Side-chain chemistry of a minibinder against a DUF7736 domain

The site on the DUF7736 domain-containing protein from Kitasatospora posed a mixed chemical problem. Its helices presented a largely nonpolar surface, including a tryptophan, while the neighbouring loops offered acidic and basic side chains and backbone groups open to hydrogen bonding. A binder had to cover the first kind of surface while satisfying the second. All structures and binding outcomes described here came from computation, and none was measured.

The target sequence was: MTTRVFPLADILSVTTEKLLSRRRMDGVADLLNWMTGDRLEIWQMLRASDECEAALVQQHPFLAGLKPPQAPDRAELYAWLVEAERVHGEQLEVAALTNWVSQDPAVELLDRIHLAKLAVQECP

The starting design, a 65-residue minibinder with two helices joined by a loop, was: SLEEILREVREVLREMDEKYERLLADAAGAGELDNEVEARILREHQKELEERARRVVERIRREAQ

Computed backbone of the complex, before any changes:
Amino acid sequence: MTTRVFPLADILSVTTEKLLSRRRMDGVADLLNWMTGDRLEIWQMLRASDECEAALVQQHPFLAGLKPPQAPDRAELYAWLVEAERVHGEQLEVAALTNWVSQDPAVELLDRIHLAKLAVQECP
Amino acid sequence: SLEEILREVREVLREMDEKYERLLADAAGAGELDNEVEARILREHQKELEERARRVVERIRREAQ
Repeated sequence: MTTRVFPLADILSVTTEKLLSRRRMDGVADLLNWMTGDRLEIWQMLRASDECEAALVQQHPFLAGLKPPQAPDRAELYAWLVEAERVHGEQLEVAALTNWVSQDPAVELLDRIHLAKLAVQECP
Repeated sequence: SLEEILREVREVLREMDEKYERLLADAAGAGELDNEVEARILREHQKELEERARRVVERIRREAQ
């Protein structure tokens, strides 16, 4: 099982849906591309993030209960992040998914907006 | 046809990628790129992308009738 080390802030950006990574989307993209083995376009990262979140929690169960405060201001969010890093470490080992399916970006977009069915149309 | 829709959706994807990269570069060049700004740009990008793709599909279906 091959793993790679990623900052906790990048991982929390996936598991909390707040952009916490110090490299912003560059950090999130590195994590998601590693976990999927893919070269995701920015908008494809929504599906990747959803699928990777479950795997991250399975690999590191403490992530399931690690939630930021409700409606935090910036100072509260940052303080929460720093405390999380102090308690759990600033980095974690991450293993890739075993079942990711790469998909054509245009097909994925149509599927996401639920228009693929309409585009095919019922045959007479 | 689906082929026509996919061709136009791919064009939308290309155009939106260029726009996204330019918005990030402009914000970075102005010293204004932080987590909140980037998250906003990404959310707006996703919304616009979906809307443009919907309009492409609706237009092509309308023209096929």

Each variant was made from, and compared with, the best design found up to that point, called the working design. Mutations always refer to the binder.

With E38D, in the second helix, the complex was predicted to be far more loosely bound. The glutamate had rested against target L19, R24 and M25, forming a salt bridge with R24 and a hydrogen bond to the backbone of M25. For the aspartate variant, no reliable binding arrangement emerged. Aspartate has the same charge but is one methylene shorter, which suggested that the reach of the carboxylate mattered. The mutation was dropped.

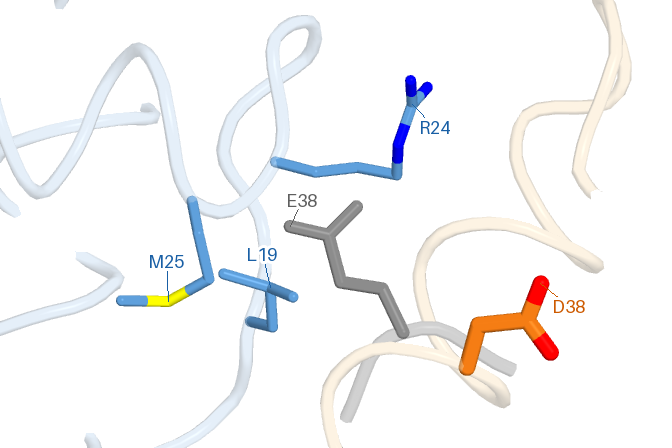
E38D is laid onto the earlier design's pose beside target L19, R24 and M25, with the old side chain gray, the new one orange and the target's residues blue. These views use one predicted model apiece and draw its polar contacts as dashes; the description keeps to bonds found in a majority of the models.

The predicted effect of L13F, in the first helix, was strongly detrimental, and it was not kept. The leucine had lain against target W43, P105, A106 and L109, and phenylalanine met the same residues. The contacts therefore did not explain the loss, although a rigid ring may fit poorly in a space that suits a smaller, branched side chain.

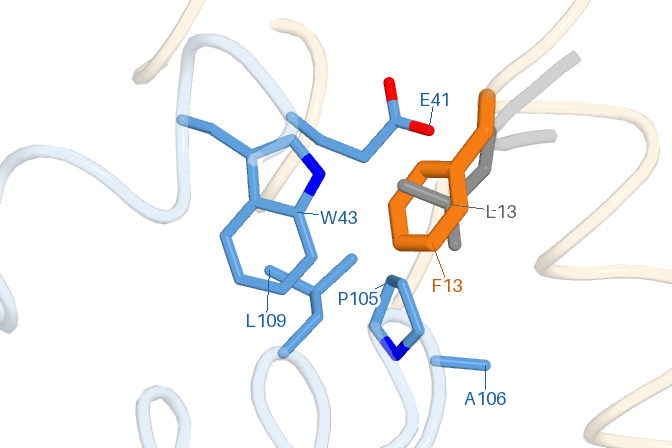
L13F is shown with target E41, W43, P105, A106 and L109.

L33A, in the connecting loop, was predicted to diminish affinity. Leucine had leaned on target R24, which alanine only grazed, and binder Q46 also lost its contact with target L46. The larger side chain probably helped by covering the nonpolar stem of the arginine, and leucine stayed.

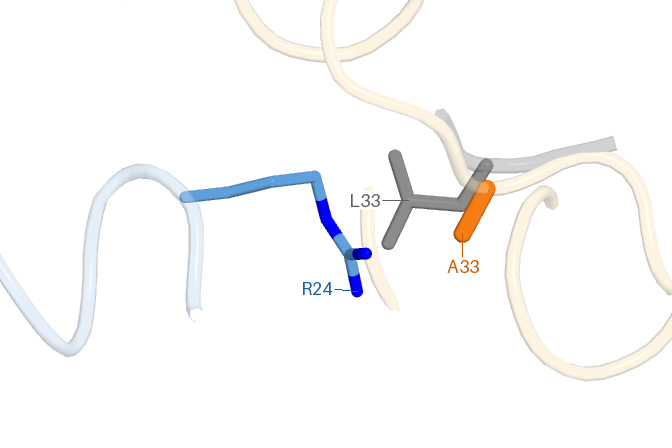
L33A is shown with target R24.

With L2V, near the start of the first helix, the modelled complex seemed about as tightly bound. Leucine had only brushed target L110 and V120. Valine settled against V120, while binder L6 lost contact with target V107. These small changes at the edge of the interface may have offset each other, and the mutation was not adopted.

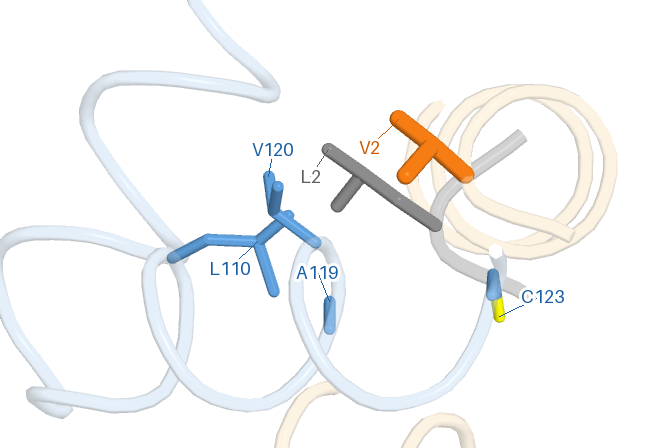
L2V is shown with target L110, A119, V120 and C123.

The computed effect of L13Y+A39M on binding was strongly detrimental. Tyrosine kept the leucine's contacts with target W43, P105 and A106 but not with L109. Methionine, in the second helix, met target L19 as alanine had, and binder E38 lost its hydrogen bond to the target M25 backbone. The earlier phenylalanine result cast suspicion on the ring at position 13, but the two mutations could not be separated, and both were discarded.

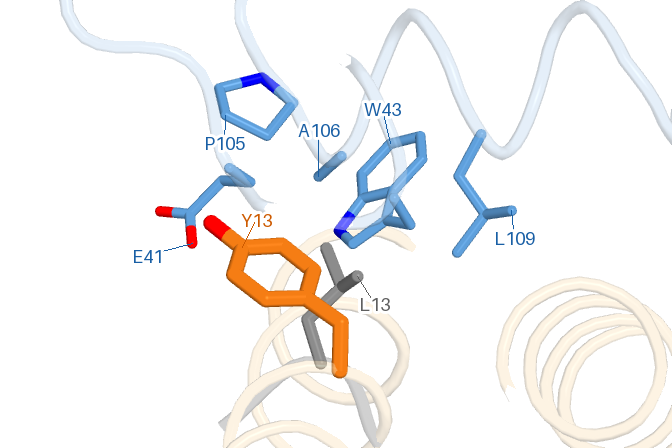
L13Y is shown with target E41, W43, P105, A106 and L109.

N35Y, at the start of the second helix, was predicted to diminish affinity sharply. Asparagine had hydrogen-bonded to the backbone of target L19 and S21 and rested against R24. Tyrosine gave up these interactions for contacts with target L19 and L77, while binder A39 parted from target L19 and binder R10 from target A106. A compact amide apparently suited this loop's backbone far better than a bulky ring, so asparagine remained.

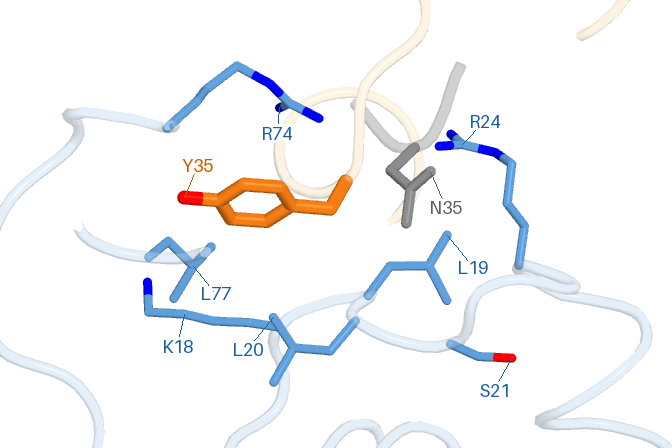
N35Y is shown with target K18, L19, L20, S21, R24, R74 and L77.

With E50Y+R61L, both in the second helix, the complex was predicted to be more loosely bound. Glutamate 50 had lain against target I113, whereas tyrosine lay against L109 and R112, and binder V9 gained a contact with target L109. Neither arginine nor leucine at position 61 touched the target consistently. The change at position 50 was thus the likelier cause, though it was not tested alone, and the pair was set aside.

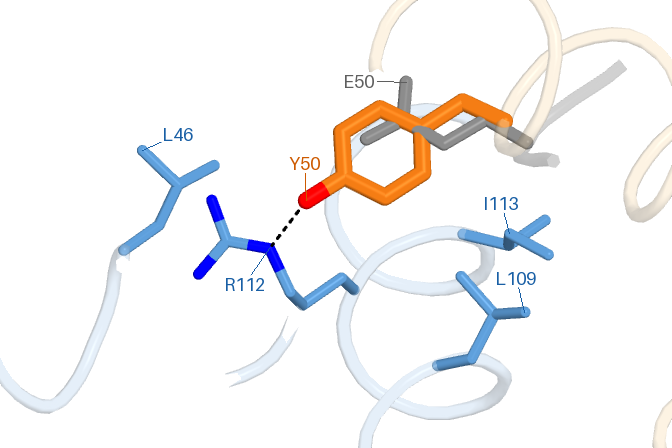
E50Y is shown with target L46, L109, R112 and I113.

The predicted effect of D17K+R61L on binding was favorable. In the first helix, aspartate 17 had sat close to target E41, an acid facing an acid, and lysine replaced that repulsion with a salt bridge. Leucine 61 this time lay against target L118 and E122, where arginine had made no lasting contact, although binder L6 lost target V107. Both changes were chemically plausible sources of the gain, and neither was isolated. The pair entered the working design.

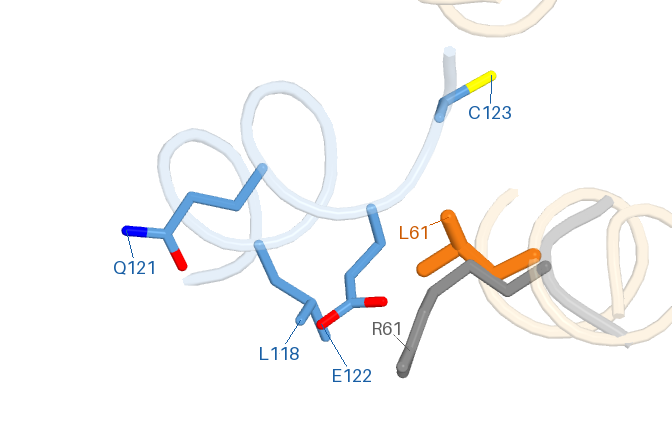
R61L is shown with target L118, Q121, E122 and C123.

L2I was predicted to leave affinity essentially intact. Leucine in this working design made only glancing contact with target C123, and isoleucine made similarly faint contact with A119 and C123. As with valine, exchanging one aliphatic side chain for another seemed to matter little at this peripheral position, and leucine was retained.

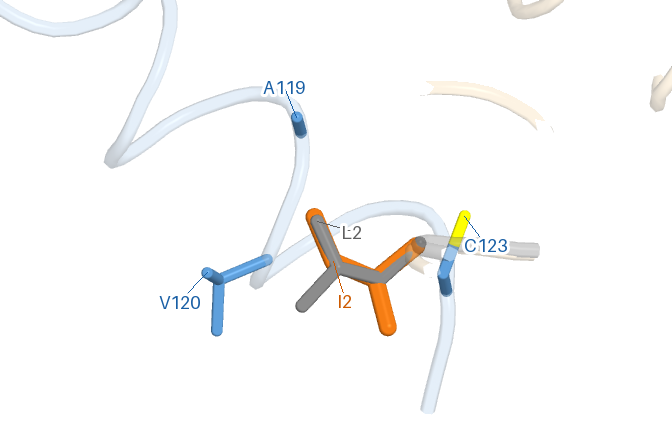
L2I is shown with target A119, V120 and C123.

With H45S, in the second helix, the modelled complex seemed more tightly bound. Histidine had scarcely reached target I42, whereas serine sat against target W43. Binder M16 and Y20 also came into contact with that tryptophan, and the backbone of binder L13 formed a hydrogen bond to it, although binder E36 lost a salt bridge with target R74. Removing the imidazole ring probably gave W43 room to settle between the binder's helices. The mutation was carried forward.

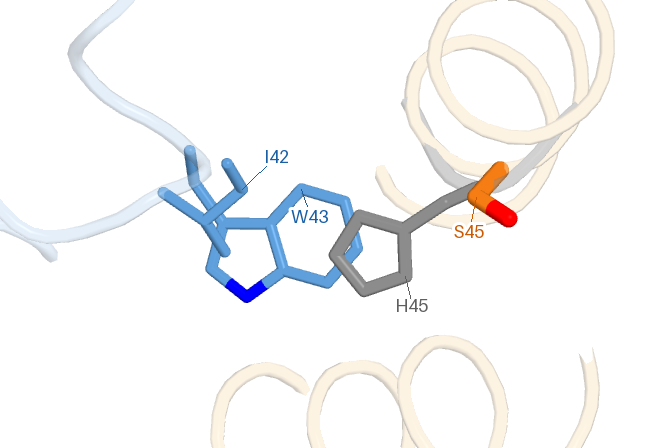
H45S is shown with target I42 and W43.

The computed effect of E38A on binding was detrimental. Alanine still touched target R24, but the salt bridge, the hydrogen bond to the M25 backbone and the contacts with L19 and M25 were gone. A new contact between binder L2 and target C123 did not make up for them, and the mutation was rejected. The penalty was milder than for aspartate in the earlier background, perhaps because a missing carboxylate costs less than a misplaced one.

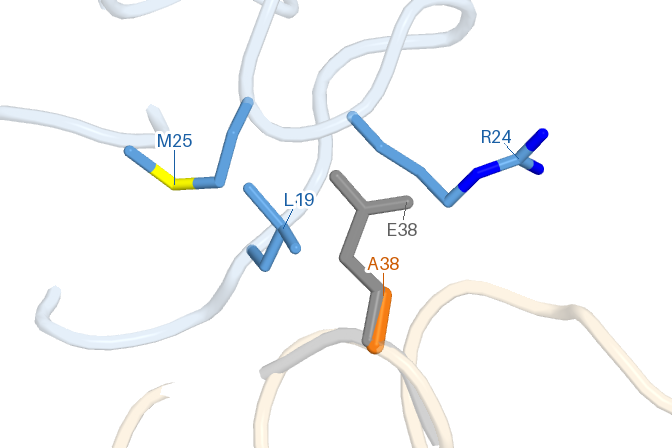
E38A is shown with target L19, R24 and M25.

E38Y+Q46K was predicted to diminish affinity greatly. Tyrosine lay against target L19, R24 and M25 without the glutamate's salt bridge or hydrogen bond. Lysine, further along the second helix, kept the glutamine's contact with target L46 but brought a positive charge near target R112. Binder N35 also lost its hold on target S21 and R24, and the binder L13 backbone lost its bond to target W43. Either mutation could have contributed, and neither was kept.

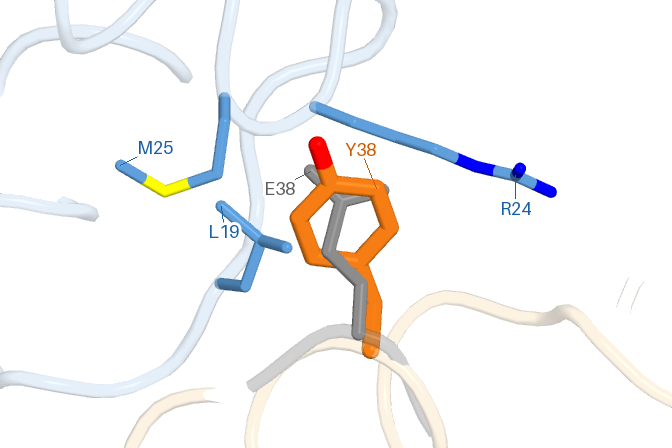
E38Y is shown with target L19, R24 and M25.

With A39I, the complex was predicted to be about as tightly bound. Isoleucine met target L19, as alanine had. Binder L42 gained a contact with target L46, and binder R43 gained a hydrogen bond to the backbone of target E17, without any clear benefit overall. The position seemed to have room for a larger nonpolar group but no need of one, so alanine stayed.

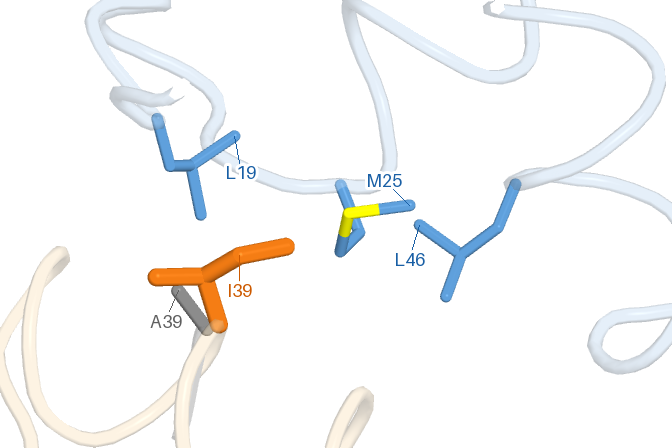
A39I is shown with target L19, M25 and L46.

The predicted effect of L42Y, in the second helix, was favorable. Leucine had rested on target M25 and I42. Tyrosine kept both contacts, extended to W43 and formed a hydrogen bond to the backbone of I42. Binder E36 regained its salt bridge with target R74, while binder E50 lost some packing against target R112. Tyrosine probably suited this spot because it offered both a broad nonpolar face and a polar tip, and it joined the working design.

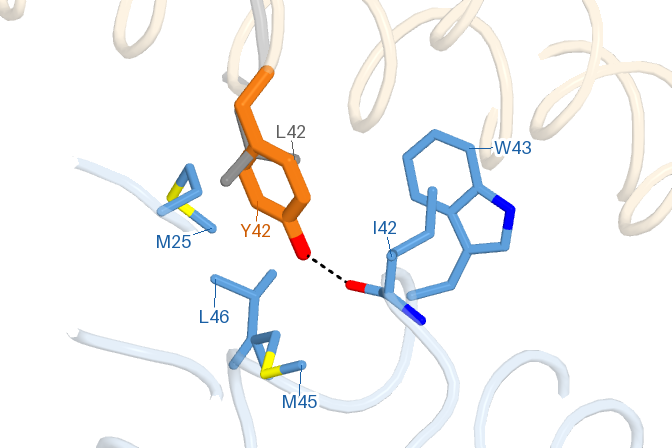
L42Y is shown with target M25, I42, W43, M45 and L46.

E38Y on its own was predicted to diminish affinity steeply and was discarded. The ring again covered target L19, R24 and M25 but lacked the salt bridge and the backbone hydrogen bond. New hydrogen bonds to target R24 from binder N35 and the binder L33 backbone did not compensate, nor did a contact between binder V9 and target L109. Tyrosine could thus cause a large loss without Q46K. Together with aspartate and alanine, it suggested that this position needed both the charge and the length of glutamate.

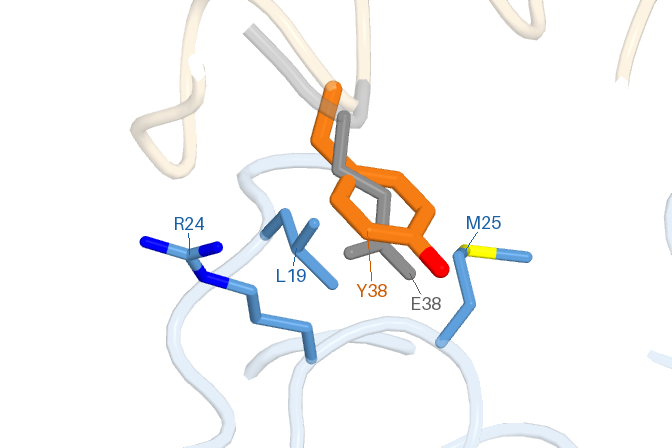
E38Y is shown with target L19, R24 and M25.

With L13D+E50N, the modelled complex seemed more loosely bound. Aspartate hardly reached target W43 and P105, and it lost the leucine's contacts with A106 and L109 along with the backbone hydrogen bond to W43. Asparagine stayed against target I113 but replaced the glutamate's salt bridge to R112 with a hydrogen bond. Binder R54 lost its bond to the target I113 backbone, while binder V9, R10 and Q46 gained contacts. Placing a charge on a nonpolar patch and removing an ion pair could each have been costly, and neither mutation was adopted.

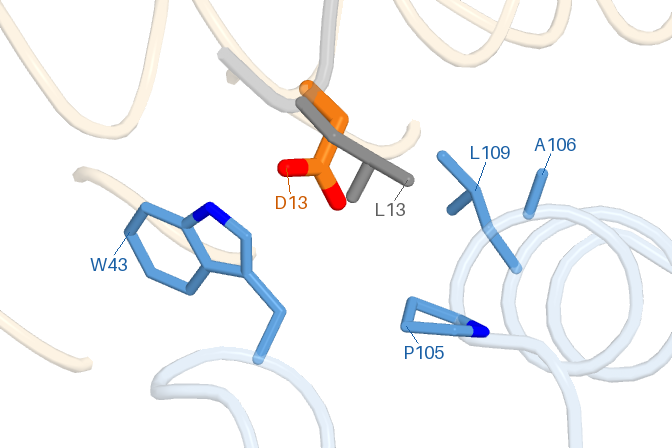
L13D is shown with target W43, P105, A106 and L109.

The computed effect of L49V, in the second helix, was roughly neutral. Valine touched target W43 and L109 just as leucine had, although binder Y20 and Y42 lost their contacts with W43. The smaller side chain apparently covered enough of this nonpolar patch, but it offered no advantage and leucine was kept.

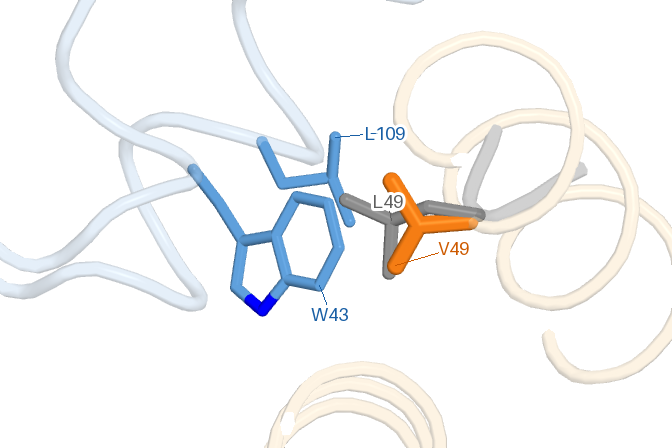
L49V is shown with target W43 and L109.

A39L+L61K was predicted to leave affinity about the same. Leucine 39 added target K18 to the alanine's contact with L19, and binder N35 also came to rest on target L19. Lysine 61 remained against target E122 but lost L118. The salt bridge from binder E36 to target R74 and the hydrogen bond from binder R54 to the target I113 backbone both disappeared. Either both positions were tolerant or gains and losses cancelled, and the working design was left unchanged.

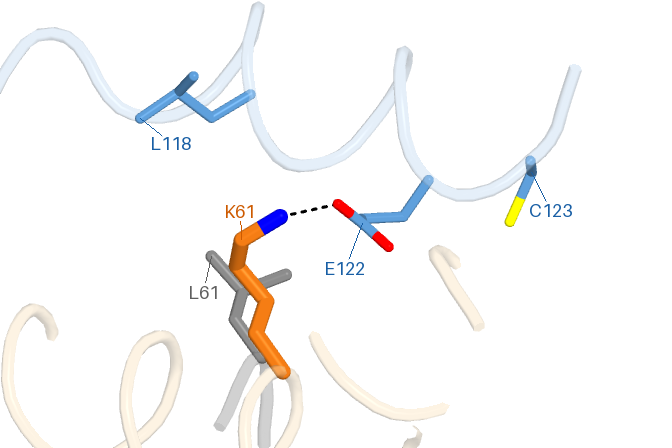
L61K is shown with target L118, E122 and C123.

The best design overall carried D17K+L42Y+H45S+R61L. It was predicted to bind far better than the starting design, and its interface was modelled with confidence.

Its sequence was: SLEEILREVREVLREMKEKYERLLADAAGAGELDNEVEARIYRESQKELEERARRVVERILREAQ

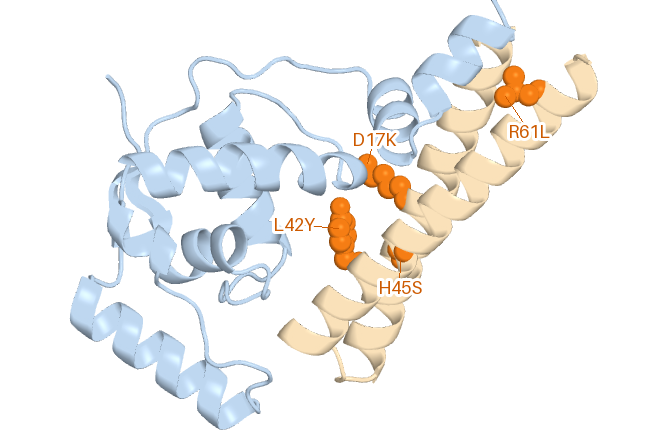
The whole final complex is shown with the target pale blue, the binder pale orange and the side chains that differ from the start as orange spheres.

Taken together, the predictions favored a binder that enclosed target W43 and matched the polar groups around it. Near the tryptophan, they favored leucine at binder position 13, a small residue such as serine at 45, and a tyrosine at 42 able to reach the target backbone, with leucine or valine serving at 49. At the target loop spanning L19 to R24 and the adjoining M25, they favored glutamate at binder position 38, asparagine at 35 and the bulk of leucine at 33. Lysine at 17 opposite target E41, leucine at 61 and retention of glutamate at 50 near target R112 were also favored, though only on the evidence of paired mutations. Positions 2 and 39 appeared to accept several aliphatic side chains. The predictions argued against aromatic rings at 13, 35 and 38 and against shortening the side chain at 38. More tentatively, they argued against an acid on the nonpolar patch at 13 and against like charges facing target E41 or R112.